# Tuning a minibinder against a MarR family regulator

The target is a MarR family winged helix-turn-helix transcriptional regulator from Paraglaciecola sp.

Target sequence: MDTPFINSPLYNKYIVNPVEHVHIHMLYSAKHLESGMTDIYKRLETCACFRMRAASRKLTRDYDEVLKPAGIKITQFTVLAIISGTKPHSISSMASSLSMERTSLVRTLSLLEKKELIKLGIEGYRREREISLTPKGEAIFLEAVPLWEKAQSNFEEQLGAGVWQTLWKHIAKLARGKSGLVKV

Starting binder: GEEKRKEKKEILKILRRGLRFARRQYRALRKKLRGVPSGSEEARHLRRRARRVRRYIRVLRKVIRRVEASLQ

Backbone model:
């Protein structure tokens, strides 16, 4: 424990009133602590992880709400879109493209198959697996596209004109690569 | 057979629901556009959105016609 100035011989020379002793101690402690904590809190306001997670949670809720008439969530819409656009033959490559863990993607695919929105081929033949939309899956996807456009428009208006157009590639870059921002 | 015909009718209900929403969305965008100065940045954004929604309407109509034809 450090010896505070208030317990030093110099303190007694300059302070002769016991009430002033308590007052100076309180001011010194509160001033130093408050100043240091204020700087820390201001710095933390720009935490990229906190801001990105908060934005993602809000966007997910907003998009899920707009997509309700189609009976799917935004994560399911995204999976249907990738299947429709790329005709994938590998769950692992899909997971990589979506920046999803493989187990999370497998659960989503199982739910979509149970809803009869996709077909999963038998795995093992030449180590490939056919993944495609059913006719119902295509219809649900096409129904959801204008709903998604509405959700996207709402987001772009909230963010401000033109902001998303300049920003989205920077955000997408963060999702690539295993160690782009973190080094050991 | 009857199962396939029933499935196609179900698909048409889904697609027509999407088309009704897309048409409402397009009308709303056109209404907003009338209330905005024609040279503004907001007007440009609204026109781009309206063009995208119009493309979605065209795709939905094409797919609906294809499914309808397959029921004949």

Every structure and binding outcome here is a computed prediction, not a measurement.

## 1. Glutamine 25 to asparagine

Gln25, on the binder's first helix, hydrogen bonds to the backbone of target Pro146. The predicted effect of swapping it for asparagine is negative. Asn25 only grazes the target's Pro146, Glu149 and Lys150, and binder Tyr56 loses its packing on Pro146. A few contacts appear elsewhere, but the shorter side chain may leave this patch fitting less well.

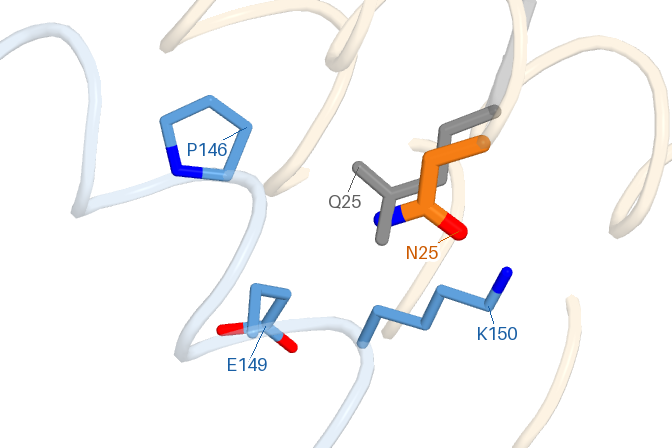
Glutamine 25 to asparagine near target Pro146, Glu149 and Lys150, with the old side chain gray, the new one orange and target residues blue. Here and below, any dashes link polar atoms that lie close in one sampled model; only those that persist from model to model count as bonds in the text.

## 2. Phenylalanine 21 to tryptophan

Phe21, also on the first helix, lies against the target's Pro146, Leu147 and Lys150. With tryptophan there, computed binding goes down sharply. The model finds no reliable placement for the binder, possibly because the larger double ring overfills the space.

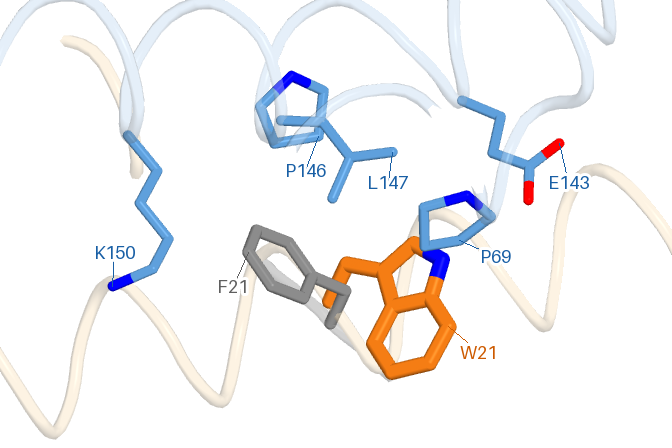
Phenylalanine 21 to tryptophan, with target Pro69, Glu143, Pro146, Leu147 and Lys150.

## 3. Glutamate 41 to leucine

Glu41, on the binder's second helix, has no lasting contact with the target. The leucine mutant is more likely to bind, by the model, and becomes the working design. Leu41 rests against target Ala161, so the gain may come from adding a small nonpolar contact at the edge of the interface.

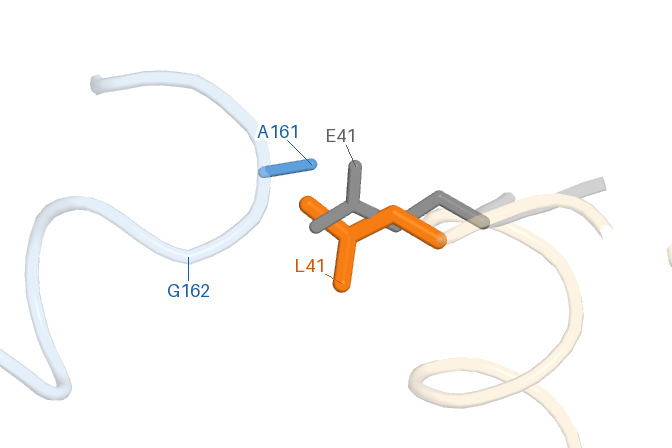
Glutamate 41 to leucine, with target Ala161 and Gly162.

## 4. Tyrosine 56 to phenylalanine

On the second helix, Tyr56 packs against target Val145, Pro146 and Glu149 and hydrogen bonds to Glu149. The swap is computed to be strongly unfavorable, leaving no dependable model of the complex. Phenylalanine keeps the ring and lacks only the hydroxyl, which suggests that the bond to Glu149 helps hold the binder in place.

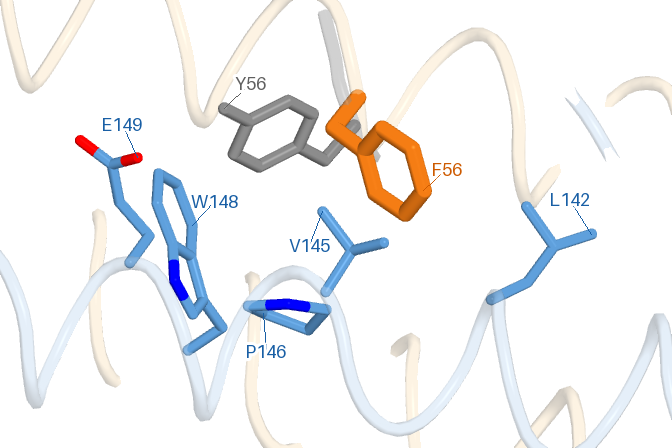
Tyrosine 56 to phenylalanine, with target Leu142, Val145, Pro146, Trp148 and Glu149.

## 5. Isoleucine 11 to phenylalanine, arginine 52 to tyrosine

Ile11, on the first helix, touches target Pro135, while Arg52, on the second, lies along target Glu149 and forms a salt bridge with it. Together these swaps are expected to hurt badly. No convincing pose emerges. Tyrosine cannot supply the charge pairing, and phenylalanine may crowd Pro135, but either swap could be responsible.

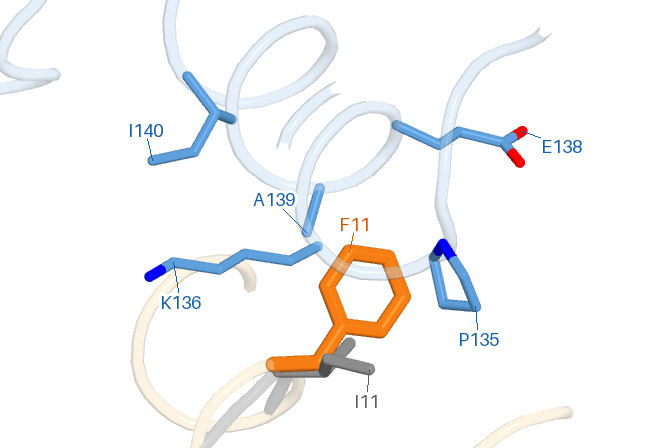
Isoleucine 11 to phenylalanine, with the mutant laid onto the earlier design's pose beside target Pro135, Lys136, Glu138, Ala139 and Ile140.

## 6. Phenylalanine 21 to threonine

This mutant puts a small, polar side chain where the binder's ring meets target Pro146, Leu147 and Lys150. It is far less likely to bind, by the model, which cannot settle on a pose. Threonine probably covers too little of this largely nonpolar patch. Taken with tryptophan, this suggests a site that is particular about size and shape.

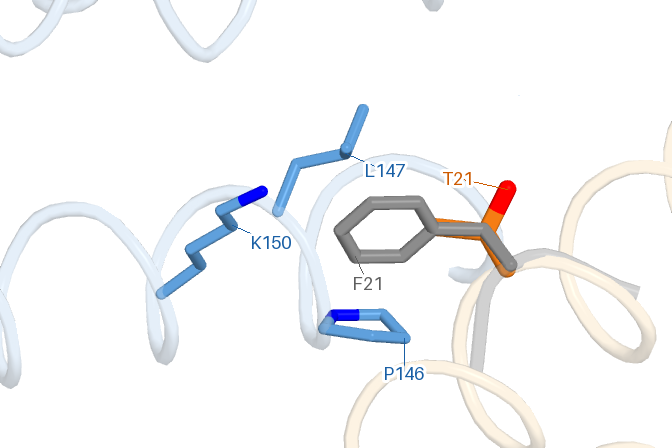
Phenylalanine 21 to threonine, with target Pro146, Leu147 and Lys150.

## 7. Leucine 15 to glutamate, lysine 32 to isoleucine

Both positions are on the first helix, where Leu15 packs against target Ala139 and Leu142 and Lys32 forms a salt bridge with target Glu157. Computed binding drops steeply, and the binder's placement becomes uncertain. Pressing a charge against nonpolar residues is a plausible cause, though the salt bridge is removed at the same time.

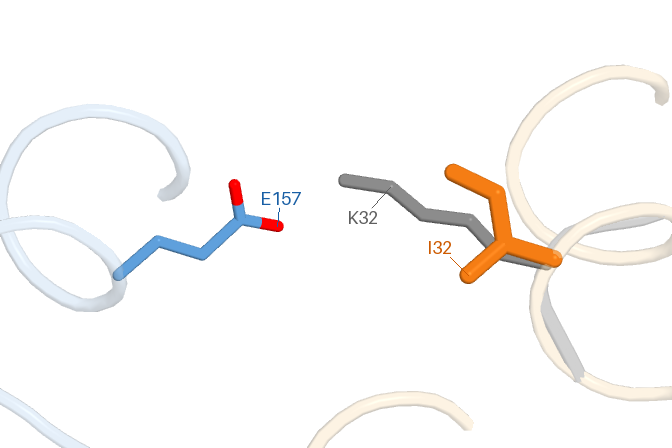
Lysine 32 to isoleucine, with the mutant laid onto the earlier design's pose near target Glu157.

## 8. Valine 53 to alanine

Val53, on the second helix, only brushes target Glu149. The predicted effect is about neutral, so the working design keeps valine. Ala53 makes no consistent contact, suggesting that valine contributes little. Binder Gln25 also trades its hydrogen bond to Pro146 for packing on Lys150, so that bond alone may not explain the asparagine result.

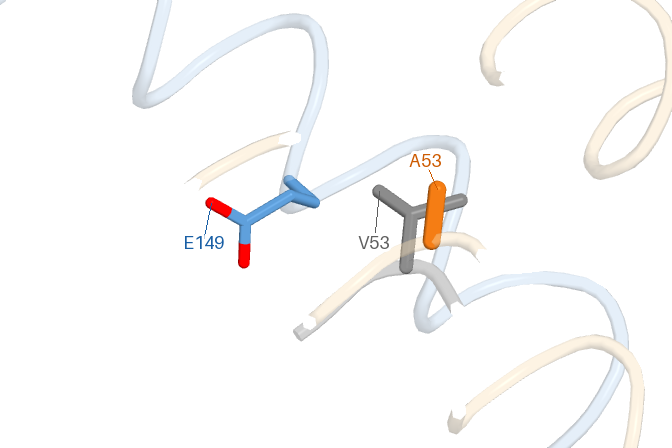
Valine 53 to alanine, with target Glu149.

## 9. Valine 53 to tyrosine, leucine 60 to isoleucine

Val53 has just its faint contact with target Glu149, and Leu60, two turns along the same helix, sits against target Leu142. The pair is computed to be strongly favorable, and this mutant becomes the working design.

Tyr53 packs on the target's Pro146 and Glu149 and hydrogen bonds to the backbone at Pro146 and Lys150, while Ile60 keeps the Leu142 contact. The new contacts point to tyrosine filling unused space, although neither swap is tested alone. The gain comes despite binder Arg49 now lying near the like-charged Lys150, and despite three binder residues losing contacts: Gln25 its hydrogen bond, Lys32 its salt bridge and Leu41 its packing on Ala161.

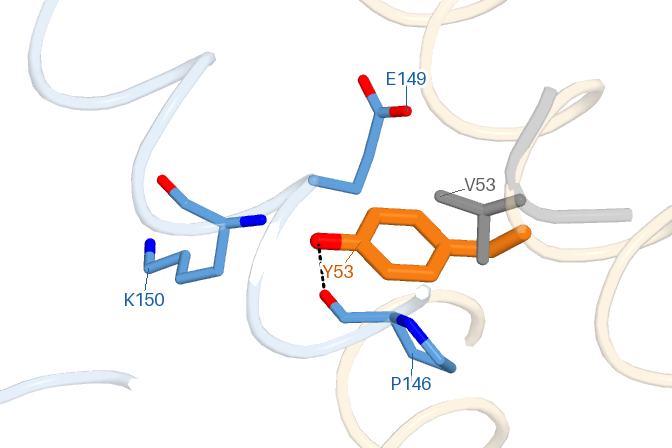
Valine 53 to tyrosine, with target Pro146, Glu149 and Lys150.

## 10. Arginine 17 to tyrosine

From the first helix, Arg17 lies against target Glu143 and makes a salt bridge with it. The predicted effect of tyrosine is strongly negative. Tyr17 packs on the target's Pro69 and Glu143, but the salt bridge is gone, as is the hydrogen bond from binder Tyr53 to Pro146. Extra packing apparently cannot replace these polar contacts.

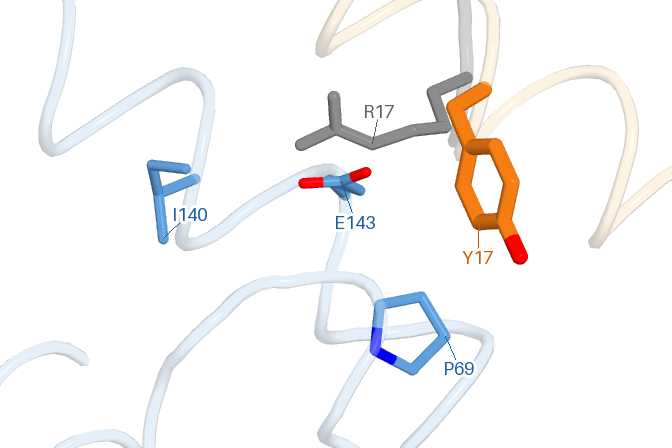
Arginine 17 to tyrosine, with target Pro69, Ile140 and Glu143.

## 11. Arginine 17 to lysine, phenylalanine 21 to glutamine

This mutant changes both the binder's salt bridge partner for target Glu143 and its ring on Pro146, Leu147 and Lys150. Computed binding goes down. Lys17 preserves the salt bridge and adds packing and a backbone hydrogen bond at target Pro69, whereas Gln21 touches only Leu147. The lost ring is the likelier cause, in line with the other swaps at 21, but lysine's own effect is unknown.

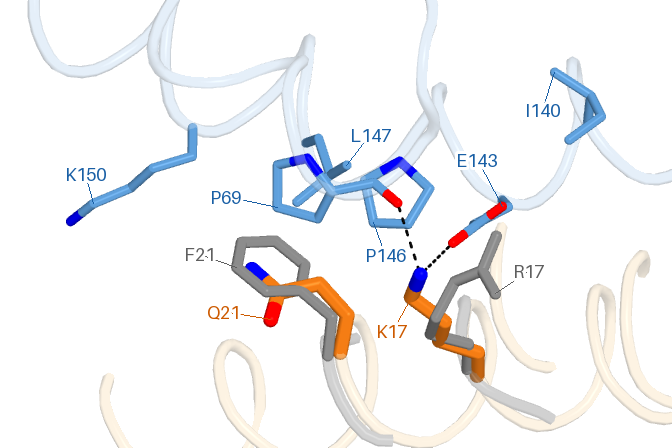
Arginine 17 to lysine and phenylalanine 21 to glutamine, with target Pro69, Ile140, Glu143, Pro146, Leu147 and Lys150.

## 12. Arginine 52 to valine, tyrosine 56 to isoleucine

The binder's Arg52 and Tyr56 both hold target Glu149, by a salt bridge and a hydrogen bond respectively, and Tyr56 also covers Val145 and Pro146. Replacing them is expected to hurt a great deal. Neither new residue keeps a stable contact, the binder shifts position, and its Tyr53 loses the bond to Pro146. Short nonpolar side chains offer a glutamate no polar partner, which probably unseats this helix.

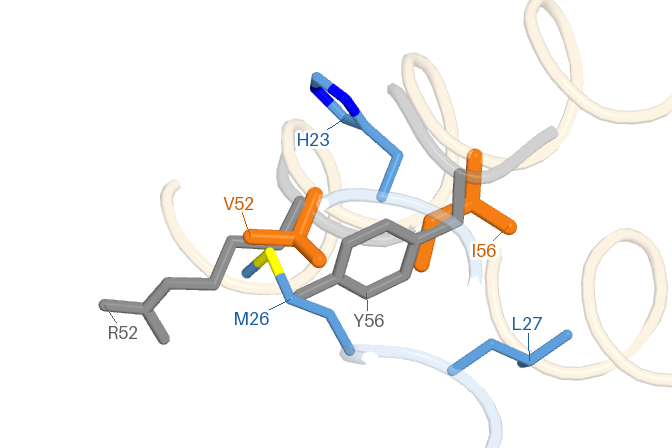
Tyrosine 56 to isoleucine and arginine 52 to valine, with the old binder laid onto the new pose near target His23, Met26 and Leu27.

## 13. Arginine 52 to tyrosine, tyrosine 53 to threonine

Binder Arg52 pairs with target Glu149, and its neighbor Tyr53 packs on Pro146 and Glu149 while bonding to the target's backbone. By the model, this mutant is much less likely to bind. It yields no trustworthy pose. Moving the ring back one position gives up the salt bridge and leaves a threonine probably too short to reach the backbone, and either loss could matter.

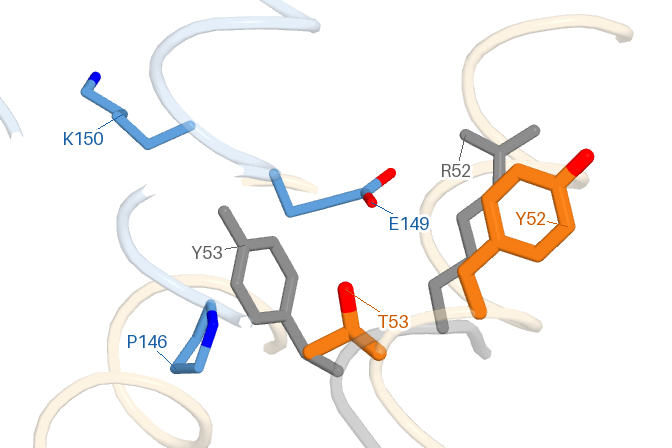
Tyrosine 53 to threonine and arginine 52 to tyrosine, with target Pro146, Glu149 and Lys150.

## 14. Isoleucine 11 to methionine, isoleucine 60 to valine

In the working design, Ile11 touches target Pro135 and Lys136, and Ile60 touches target Leu142. The combination is computed to be highly unfavorable. Met11 packs on Pro135 and Ala139, but Val60 no longer holds Leu142. Binder Tyr56 leaves Glu149 and bonds to the Leu142 backbone, and Tyr53 loses its bond to Pro146. New contacts from binder Glu7 and Glu10 do not appear to compensate. Valine may be too short here, though methionine could also drive the rearrangement.

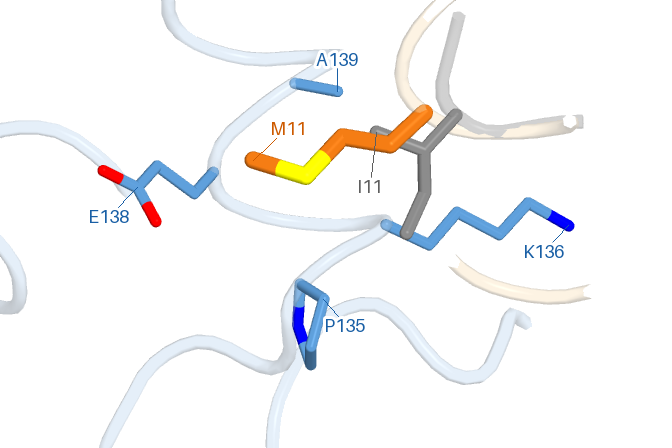
Isoleucine 11 to methionine, with target Pro135, Lys136, Glu138 and Ala139.

## 15. Glutamine 25 to methionine

Binder Gln25 now makes only glancing contact with target Lys150. With methionine, computed binding is essentially unchanged, and the working design keeps glutamine. Met25 does pack against Lys150, but that contact seems to add little.

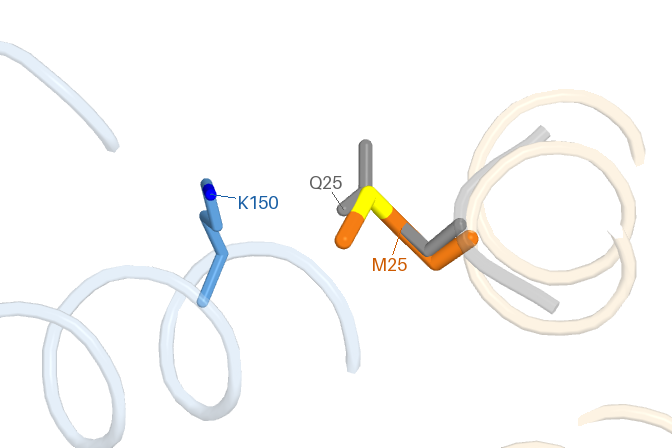
Glutamine 25 to methionine, with target Lys150.

## What this target wants from a binder

The best design comes from mutant 9 and carries three swaps: glutamate 41 to leucine, valine 53 to tyrosine and leucine 60 to isoleucine. The model is confident in its interface and rates it far more likely to bind than the starting design.

Final binder: GEEKRKEKKEILKILRRGLRFARRQYRALRKKLRGVPSGSLEARHLRRRARRYRRYIRVIRKVIRRVEASLQ

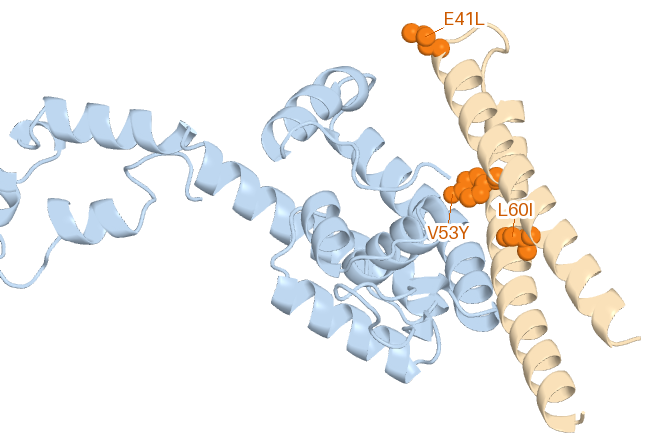
The final complex, with the target pale blue, the binder pale orange and the side chains that differ from the start as orange spheres.

The predictions favor three aromatic binder residues around target Pro146: phenylalanine at 21, and tyrosines at 53 and 56, which combine packing with hydrogen bonding. They also favor positive side chains at binder positions 17 and 52, facing target Glu143 and Glu149, although 52 is only ever changed alongside another position.

The binder's Ile11, Ile14, Leu15, Ile60 and Val63 cover the target from Pro135 to Glu143, and medium-sized aliphatic side chains look safest there. Binder Ala22 sits on Pro146, and Arg49 reaches Ser153 and Glu157. Positions 14, 22, 49 and 63 are untested. Leu41 is predicted to help when introduced but has no steady contact in the final model, and position 25 accepts glutamine or methionine.

The predictions argue against replacing Phe21 with something bulkier or polar, removing the Tyr56 hydroxyl, or giving up the salt bridges to Glu143 and Glu149. With less certainty, they also argue against a charge at binder position 15 or a shorter side chain at 60.